Designing an antibody Fv against a streptococcal DUF2969 protein

The target is a DUF2969 family protein from an unclassified Streptococcus, possibly a single domain of it: MTKQEALEIIKNENLKVNWFNSHPVEENEMVIEQKEEFYNVYGTDERAAILGIVETFNSLSEALENLIYRARL

The starting Fv, numbered sequentially along each chain, is: VH: EVQLVESGGGLVQPGGSLRLSCAASGFDLRYYQMHWVRQAPGKGLEWVASIDVFYKYPSYADSVKGRFTISADTSKNTAYLQMNSLRAEDTAVYYCARREVLYDSSGYYVSIFDYWGQGTLVTVSS VL: DIQMTQSPSSLSASVGDRVTITCRASQSIVGLLAWYQQKPGKAPKLLIYSTSTLQSGVPSRFSGSRSGTDFTLTISSLQPEDFATYYCQQQFSGSKFTFGQGTKVEIK

A model of the two together, with the target as the first chain:
């Protein structure tokens, strides 16, 4: 999955995503961020705290697939 | 006290099916990723499958993809591995393990397998 | 995929010896490497994570280090209870983990 494909899905399905720190972390959203060559993906709860487990990927494509899958839930 | 107890191992013929269980106690399964790791007799550790329990997001090793299904039932605090189309090379001790994620001093999220079950033996033979 | 290549496959050493085991990653994993100890008939036990951080309850004779993609587990003074097989594991890529093939340490 490319960035363009992921952004199109996010827009068309109105998914609540914090795209590479485009805003401060908010409640009930999926977050994707980059740290050097790695990508972290995690969700937040109603208090903007991390919900569940942080996933770390070395592939942007795999990170975006995980992000979209979890954002649709 | 955190505990993981595998069950469901046994002797099965090639092409058969078996369902493994990993009963968890001392923590809520929903907040963790659960893994199956196997070890053939006299061989090393081989990662098999994982599930992010809350998001129900599974992942599989290529060697088992399409034949094995990992799942979890949060009401029973139990993870499962459904094994279909079993082959002789699937003969192993199967461990379940809890993945924990820590934030290290260098600012990275790191995964550890902090708790393991005792293992359950699966033997696939005629 | 990231491959972990462990060496040696086995070694024999005497009590009190310094033992060194190496693990090489096929690409950069930064310091995201763990070491596990497994005794016969038992599940693996975590020793070290993030290259060099000791898990609680692990004796200080165990240490870990890194140079680029080469990782080292050192036992400074081998004890009889250290007879085991040791595995490295890359901690990168949360849902897809790979282990080294293992190093069997035999006490002479």
């Amino acid at each position: 999955m490319t960035k363009q494909e992921a952004l199109e899905i996010i827009k068309n399905e109105n998914l609540k995503v914090n795209w590479f720190n485009s805003h401060p972390v908010e409640e009930n959203e999926m977050v994707i961020e980059q740290k050097e060559e790695f990508y972290n993906v995690y969700g937040t709860d109603e208090r903007a705290a991390i919900l569940g487990i942080v996933e770390t990927f070395n592939s942007l494509s795999e990170a975006l697939e995980n992000l979209i899958y979890r954002a649709r839930l | 006290e955190v505990q993981l107890v595998e069950s469901g191992g046994g002797l099965v013929q090639p092409g058969g099916s078996l369902r493994l269980s990993c009963a968890a106690s001392g923590f809520d399964l929903r907040y963790y990723q659960m893994h199956w790791v196997r070890q053939a007799p006299g061989k090393g550790l081989e990662w098999v499958a994982s599930i992010d329990v809350f998001y129900k997001y599974p992942s599989y090793a290529d060697s088992v993809k399409g034949r094995f299904t990992i799942s979890a039932d949060t009401s029973k605090n139990t993870a499962y591995l459904q094994m279909n189309s079993l082959r002789a090379e699937d003969t192993a001790v199967y461990y379940c393990a809890r993945r924990e994620v820590l934030y290290d001093s260098s600012g990275y999220y790191v995964s550890i397998f902090d708790y393991w079950g005792q293992g359950t033996l699966v033997t696939v033979s005629s | 995929d990231i491959q972990m290549t462990q060496s040696p496959s086995s070694l024999s050493a005497s009590v009190g010896d310094r033992v060194t085991i190496t693990c090489r990653a096929s690409q950069s994993i930064v310091g995201l490497l763990a070491w596990y100890q497994q005794k016969p008939g038992k599940a693996p036990k975590l020793l070290i994570y993030s290259t060099s951080t000791l898990q609680s309850g692990v004796p200080s004779r165990f240490s870990g280090s890194r140079s680029g993609t080469d990782f080292t587990l050192t036992i400074s003074s081998l004890q009889p209870e250290d007879f085991a097989t040791y595995y490295c594991q890359q901690q990168f890529s949360g849902s897809k983990f790979t282990f080294g093939q293992g190093t069997k340490v035999e006490i002479k």

All structures here are predicted, and every binding outcome is computed from them rather than measured.

Design 1. Due to two swaps, Y to L at VH position 57 and S to Y at VL position 93, the predicted interaction is essentially unchanged. In CDR-H2, leucine rests against the target's helical Y69 as tyrosine did. In CDR-L3, S93 made a backbone hydrogen bond with target T56, whereas Y93 lies against E55 and T56 and hydrogen-bonds to E55. VH Q33 gains contact with target I53, but VH K56 loses its backbone bond to Y69. Gains and losses may cancel, and the starting sequence remains the baseline.

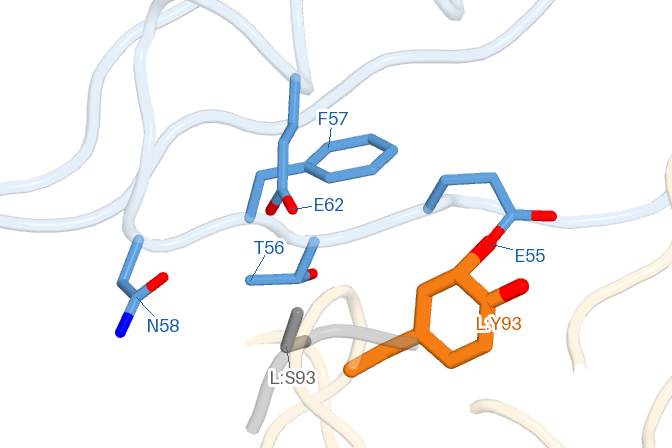
VL S93Y near target E55, T56 and N58, with the old side chain gray, the new one orange and target residues blue. Here and below, any dashes link polar atoms that lie close in one sampled model; the text counts only contacts that most of the models share.

Design 2. Assuming the binder acquires F to Y at VH position 54 and V to S at VL position 30, the modelled complex is about as stable as before. Tyrosine keeps the aromatic ring that meets target loop residue L51, and serine in CDR-L1 still touches target F38, as valine did. The same partners stay engaged, which probably explains the tie. Neither swap is kept.

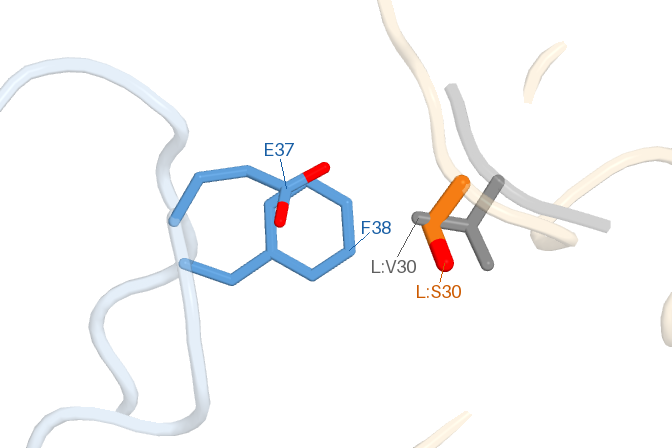
VL V30S beside target E37 and F38.

Design 3. With Y to A at VH position 57, V to F at VL position 30 and S to A at VL position 95, predicted binding comes out weaker than for the baseline. No reliable pose emerges, so new contacts cannot be read. Alanine may be too short to cover target Y69, and phenylalanine may crowd target F38. VL S95 had no consistent partner to lose. The three effects cannot be separated, and the baseline stands.

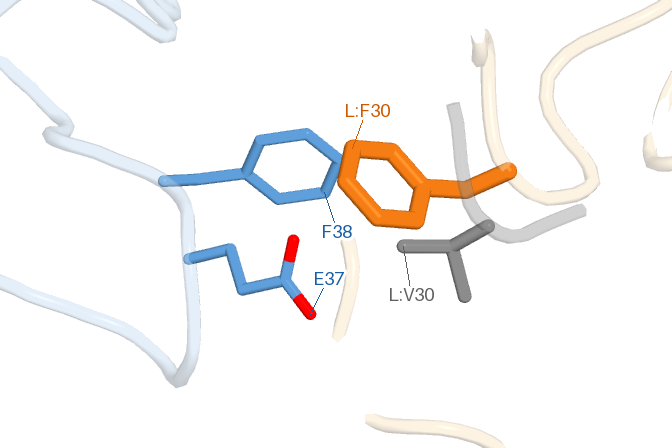
VL V30F with target E37 and F38.

Design 4. The next variant carries Y to H at VH position 57 and V to Y at VL position 30, and against the baseline it is predicted to bind more weakly. Its placement is again uncertain. Both designs with a ring at VL 30 fare worse, hinting at limited room beside target F38. Both also change VH 57, however, and the more polar histidine may be a poorer partner for target Y69. The swaps are dropped.

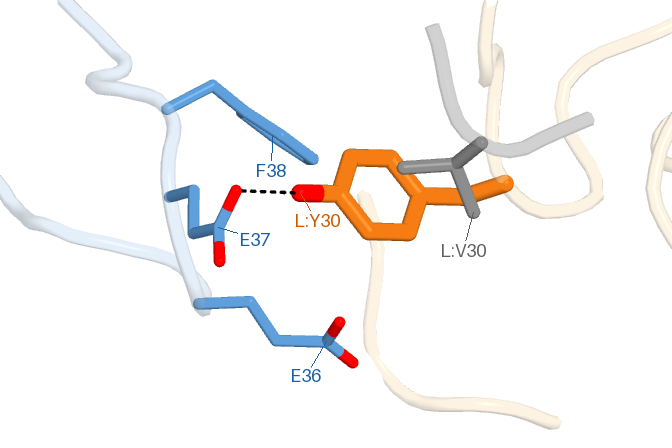
VL V30Y alongside target E36, E37 and F38.

Design 5. In the presence of three VH swaps, Y to L at position 31, Y to L at position 57 and V to M at position 101, predicted binding appears enhanced. L57 now touches target R70 as well as Y69. In CDR-H3, V101 met only target I53, while the longer, flexible methionine also reaches V54. Position 31 in CDR-H1 has no consistent contact before or after. VH Q33 picks up I53, and VH Y109 leaves target N40. Broader coverage of the nonpolar loop is a plausible cause, especially as L57 was also in the neutral design 1, but no swap is tested alone. All three enter the baseline.

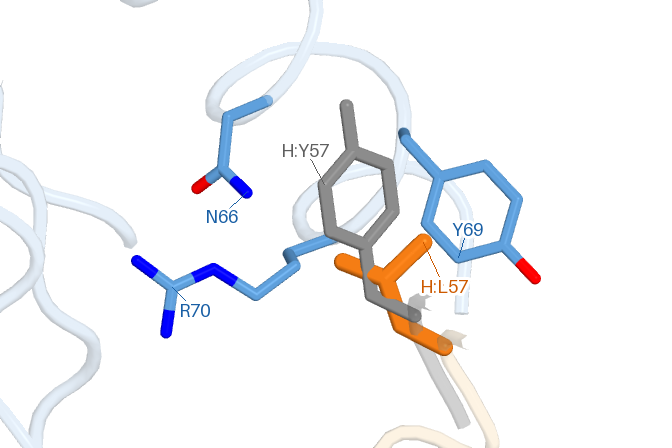
VH Y57L next to target N66, Y69 and R70.

Design 6. According to the prediction, the variant with F to L at VH position 54 and Y to R at VH position 55 binds worse than the baseline. Leucine only grazes target L51, where phenylalanine sat firmly. Y55 lay against target R70 and L73, and arginine replaces that contact with a positive charge close to R70. VL S93 also loses its backbone bond to target T56. Poorer packing and repulsion likely outweigh the relief of a separate like-charge pairing, VH D52 with target E55. The baseline is retained.

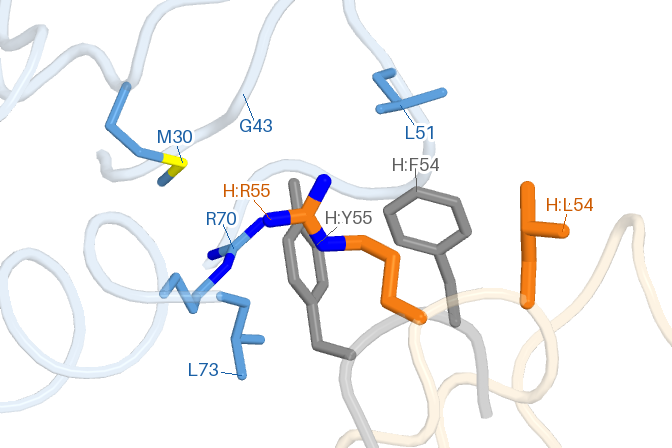
VH Y55R and F54L among target M30, L51, R70 and L73.

Design 7. Due to Y to T at VH position 103 and Q to K at VL position 91, the predicted interaction is reinforced. Neither old residue had a consistent target contact, and T103 still has none. K91 in CDR-L3 forms a salt bridge with target E55, a strand residue already paired with VH R99. The acidic VH D52 is no longer close to E55, though VH Q33 loses its hydrogen bond there. VH S106 gains a backbone bond to target K35, VL L32 meets F38, and VH Y109 trades I50 for N40. The added charge pair is the likeliest explanation, although T103 could act through the shape of CDR-H3. Both swaps join the baseline.

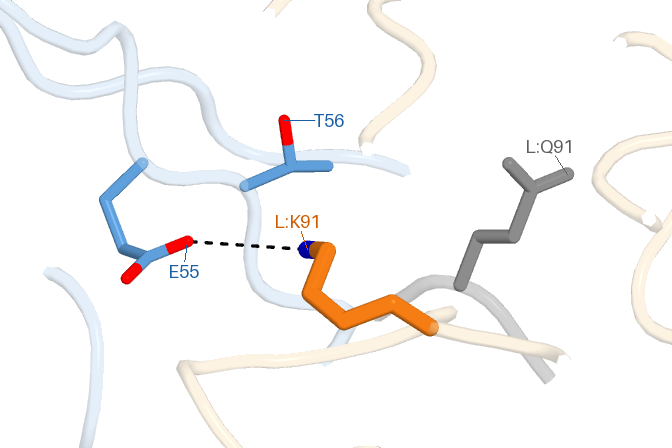
VL Q91K with target E55 and T56.

Design 8. Assuming the binder acquires Q to V at VH position 33, D to Q at VH position 52 and G to L at VL position 94, the complex is expected to be far less stable. The VH swaps look helpful locally: V33 settles on target I53, and Q52 hydrogen-bonds to E55, where their predecessors made only slight contacts. L94 leans on target E55 and F57, but the backbone bond from G94 to T56 disappears, as do the bonds from VL S93 to target N58. Glycine permits backbone shapes that leucine resists, so CDR-L3 may be forced out of register with the target strand. None of the swaps is kept.

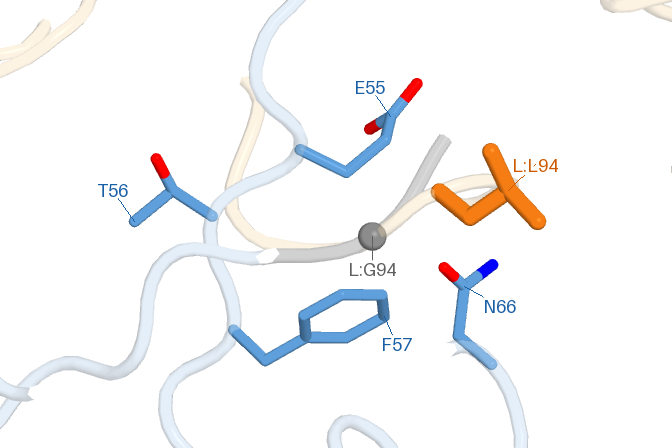
VL G94L near target E55, T56 and F57.

Design 9. With Y to H at VH position 109, Q to L at VL position 27 and S to F at VL position 95, computed binding comes out weaker than for the baseline. Y109 in CDR-H3 spanned target N40 and V54, and the smaller histidine keeps only V54. F95 lies against target E55 and F57 but gives up serine's hydrogen bond to E55. Position 27 has no consistent contact in either form. VH Q33 regains its bond to E55, yet VH D52 again approaches that like charge and VL L32 leaves target F38. These drawbacks seem to dominate, and the baseline stands.

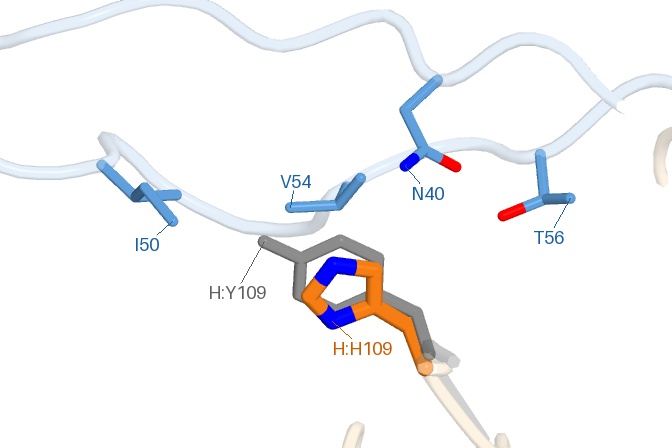
VH Y109H with target N40, I50, V54 and T56.

Design 10. The next variant has F to Y at VH position 54 and F to N at VL position 92, and it is predicted to bind more tightly than the baseline. Y54 keeps the contact with target L51. F92 rested on target F38 and N58, whereas N92 merely brushes T56, so the direct contacts do not explain the gain. Nearby, however, VL S93 gains a hydrogen bond to the target's helical E62, and VH Q33 bonds to E55. Since Y54 was part of the neutral design 2, removing the ring at VL 92 may be what lets CDR-L3 settle, though this is not isolated. Both swaps are carried forward.

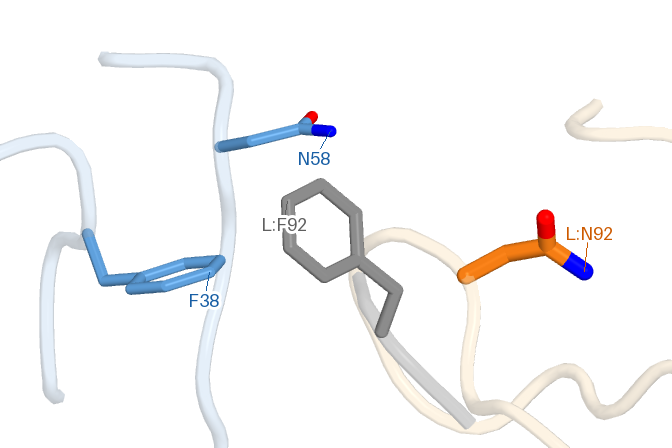
VL F92N beside target F38 and N58.

Design 11. In the presence of R to K at VH position 99 and S to G at VH position 106, predicted binding appears greatly diminished. K99 preserves the salt bridge to target E55 but loses arginine's packing against I53. G106 retains the backbone bond to target K35. VH Y109 and VL K91 each lose a contact with target T56, while VH Y108 exchanges packing on E36 for a hydrogen bond. The local changes look modest for so large a drop. Arginine's broad, flat end may help organize the site, or glycine may loosen CDR-H3. The baseline is unchanged.

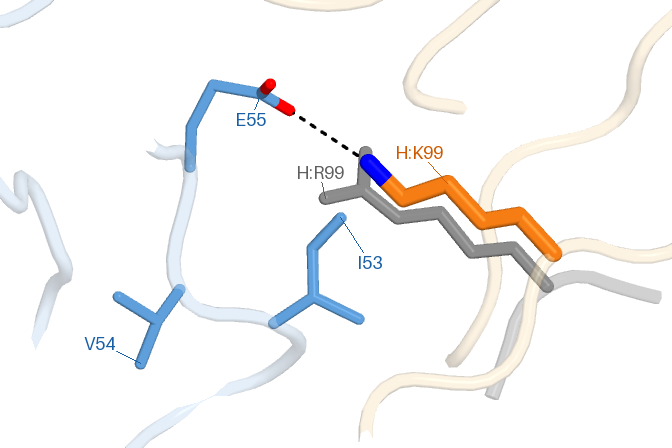
VH R99K near target I53, V54 and E55.

Design 12. According to the prediction, the variant with R to E at VH position 99 and K to S at VL position 91 binds far worse than the baseline. E99 still touches target I53, but both salt bridges to E55 vanish. S91 makes no consistent contact, forfeiting lysine's hydrogen bonds to the side chain and backbone of target T56. VH D52 again lies near E55, VH Y109 leaves T56, and VL S93 releases N58. VH L57 regains target R70, evidently to little effect. The result fits a need for positive charge around E55, and both swaps are discarded.

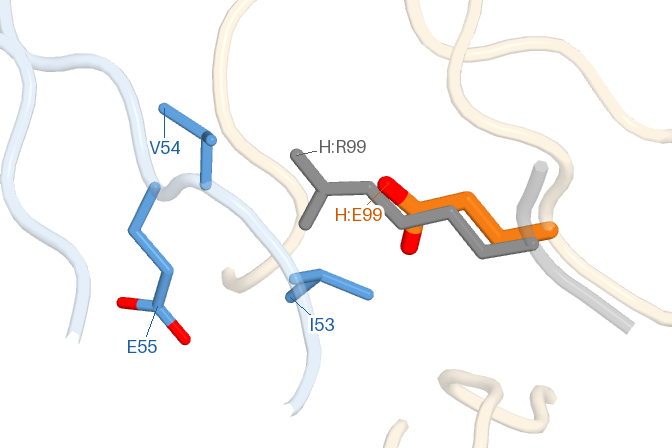
VH R99E with target I53, V54 and E55.

Design 13. Due to G to A at VH position 107, Y to W at VH position 109 and G to L at VL position 94, the predicted interaction is severely undermined. The model finds no dependable arrangement, so any reason is tentative. Tryptophan may overfill the space tyrosine occupied among target N40, V54 and T56. Alanine may restrict CDR-H3 where glycine grazed target K35. L94 replaces the glycine bonded to T56 and, as in design 8, accompanies a large loss. The baseline stays.

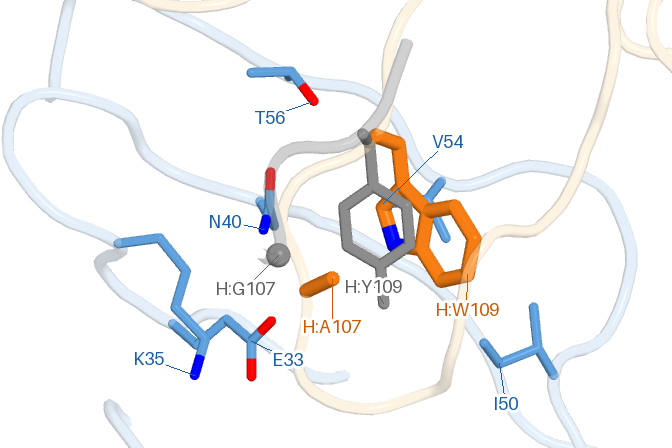
VH Y109W and G107A among target K35, N40, V54 and T56.

Design 14. Assuming the binder acquires Y to L at VH position 109 and N to K at VL position 92, the complex is expected to be much less stable. Again there is no trustworthy pose to inspect. Leucine lacks the flat ring that spanned target N40, V54 and T56, and lysine puts a long, charged chain beside VL K91, where asparagine hardly touched the target. Histidine, tryptophan and leucine at VH 109 all occur in poorer designs, suggesting a specific fit for tyrosine, though each comes with other swaps. Neither change is adopted.

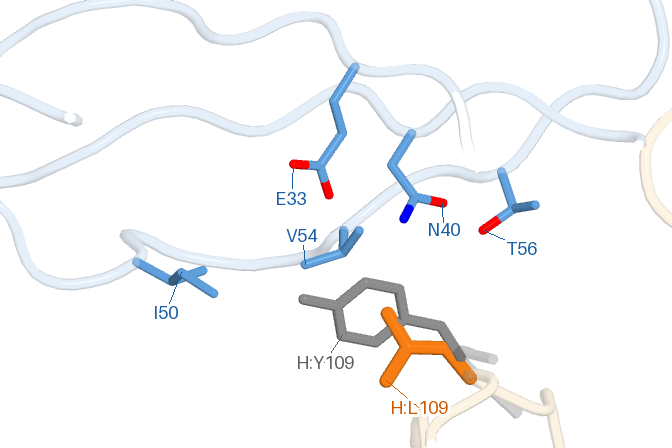
VH Y109L near target N40, V54 and T56.

Design 15. With Y to R at VH position 55, G to Q at VH position 107 and S to K at VL position 93, predicted binding comes out far weaker than for the baseline. The pose is too uncertain to assign contacts. Arginine removes the ring that lay against target M30, R70 and L73, and may repel R70 as design 6 suggests. Glutamine adds bulk near target K35, and lysine replaces a serine that hydrogen-bonded to N58 and E62. Any of these could contribute, and none is kept.

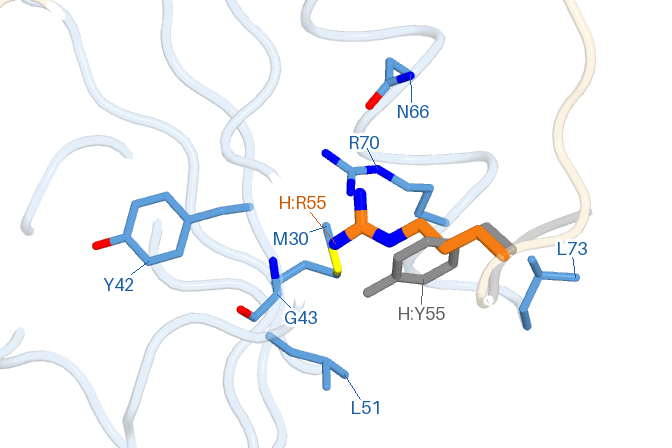
VH Y55R, laid onto the earlier design's pose, with target M30, R70 and L73.

The best overall is design 10, which has a confidently modelled interface and is predicted to bind far better than the start. It carries L31, Y54, L57, M101 and T103 in VH, and K91 and N92 in VL.

Its sequence is: VH: EVQLVESGGGLVQPGGSLRLSCAASGFDLRLYQMHWVRQAPGKGLEWVASIDVYYKLPSYADSVKGRFTISADTSKNTAYLQMNSLRAEDTAVYYCARREMLTDSSGYYVSIFDYWGQGTLVTVSS VL: DIQMTQSPSSLSASVGDRVTITCRASQSIVGLLAWYQQKPGKAPKLLIYSTSTLQSGVPSRFSGSRSGTDFTLTISSLQPEDFATYYCQQKNSGSKFTFGQGTKVEIK

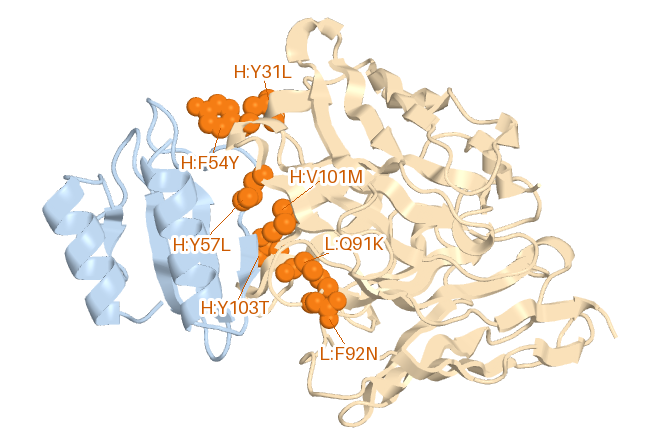
The whole final complex, with the target pale blue, the binder pale orange and side chains that differ from the start as orange spheres.

The predictions favor a binder built around target E55 and its neighbors. E55 is best met by arginine at VH 99 and lysine at VL 91, supported by hydrogen bonds from VH Q33 and VL S95. Small residues at VL 93 to 95 suit the stretch from E55 to N58, with G94 pairing its backbone with T56 and S93 also reaching E62.

Around this polar center, the models favor well-fitted packing: methionine at VH 101 for I53 and V54, tyrosine at VH 109 for N40, V54 and T56, an aromatic ring at VH 54 for L51, tyrosine at VH 55 for M30, R70 and L73, and leucine or tyrosine at VH 57 for Y69. Target F38 is covered by VH Y108, VL L32 and a compact residue at VL 30, and appears not to need a ring at VL 92.

The predictions disfavor acidic side chains near E55, positive charge near R70, rings at VL 30, replacements for VH R99 or Y109, and side chains at the glycines VL 94 and VH 107. Because every design combines swaps, these preferences are inferences, firmest where a pattern recurs.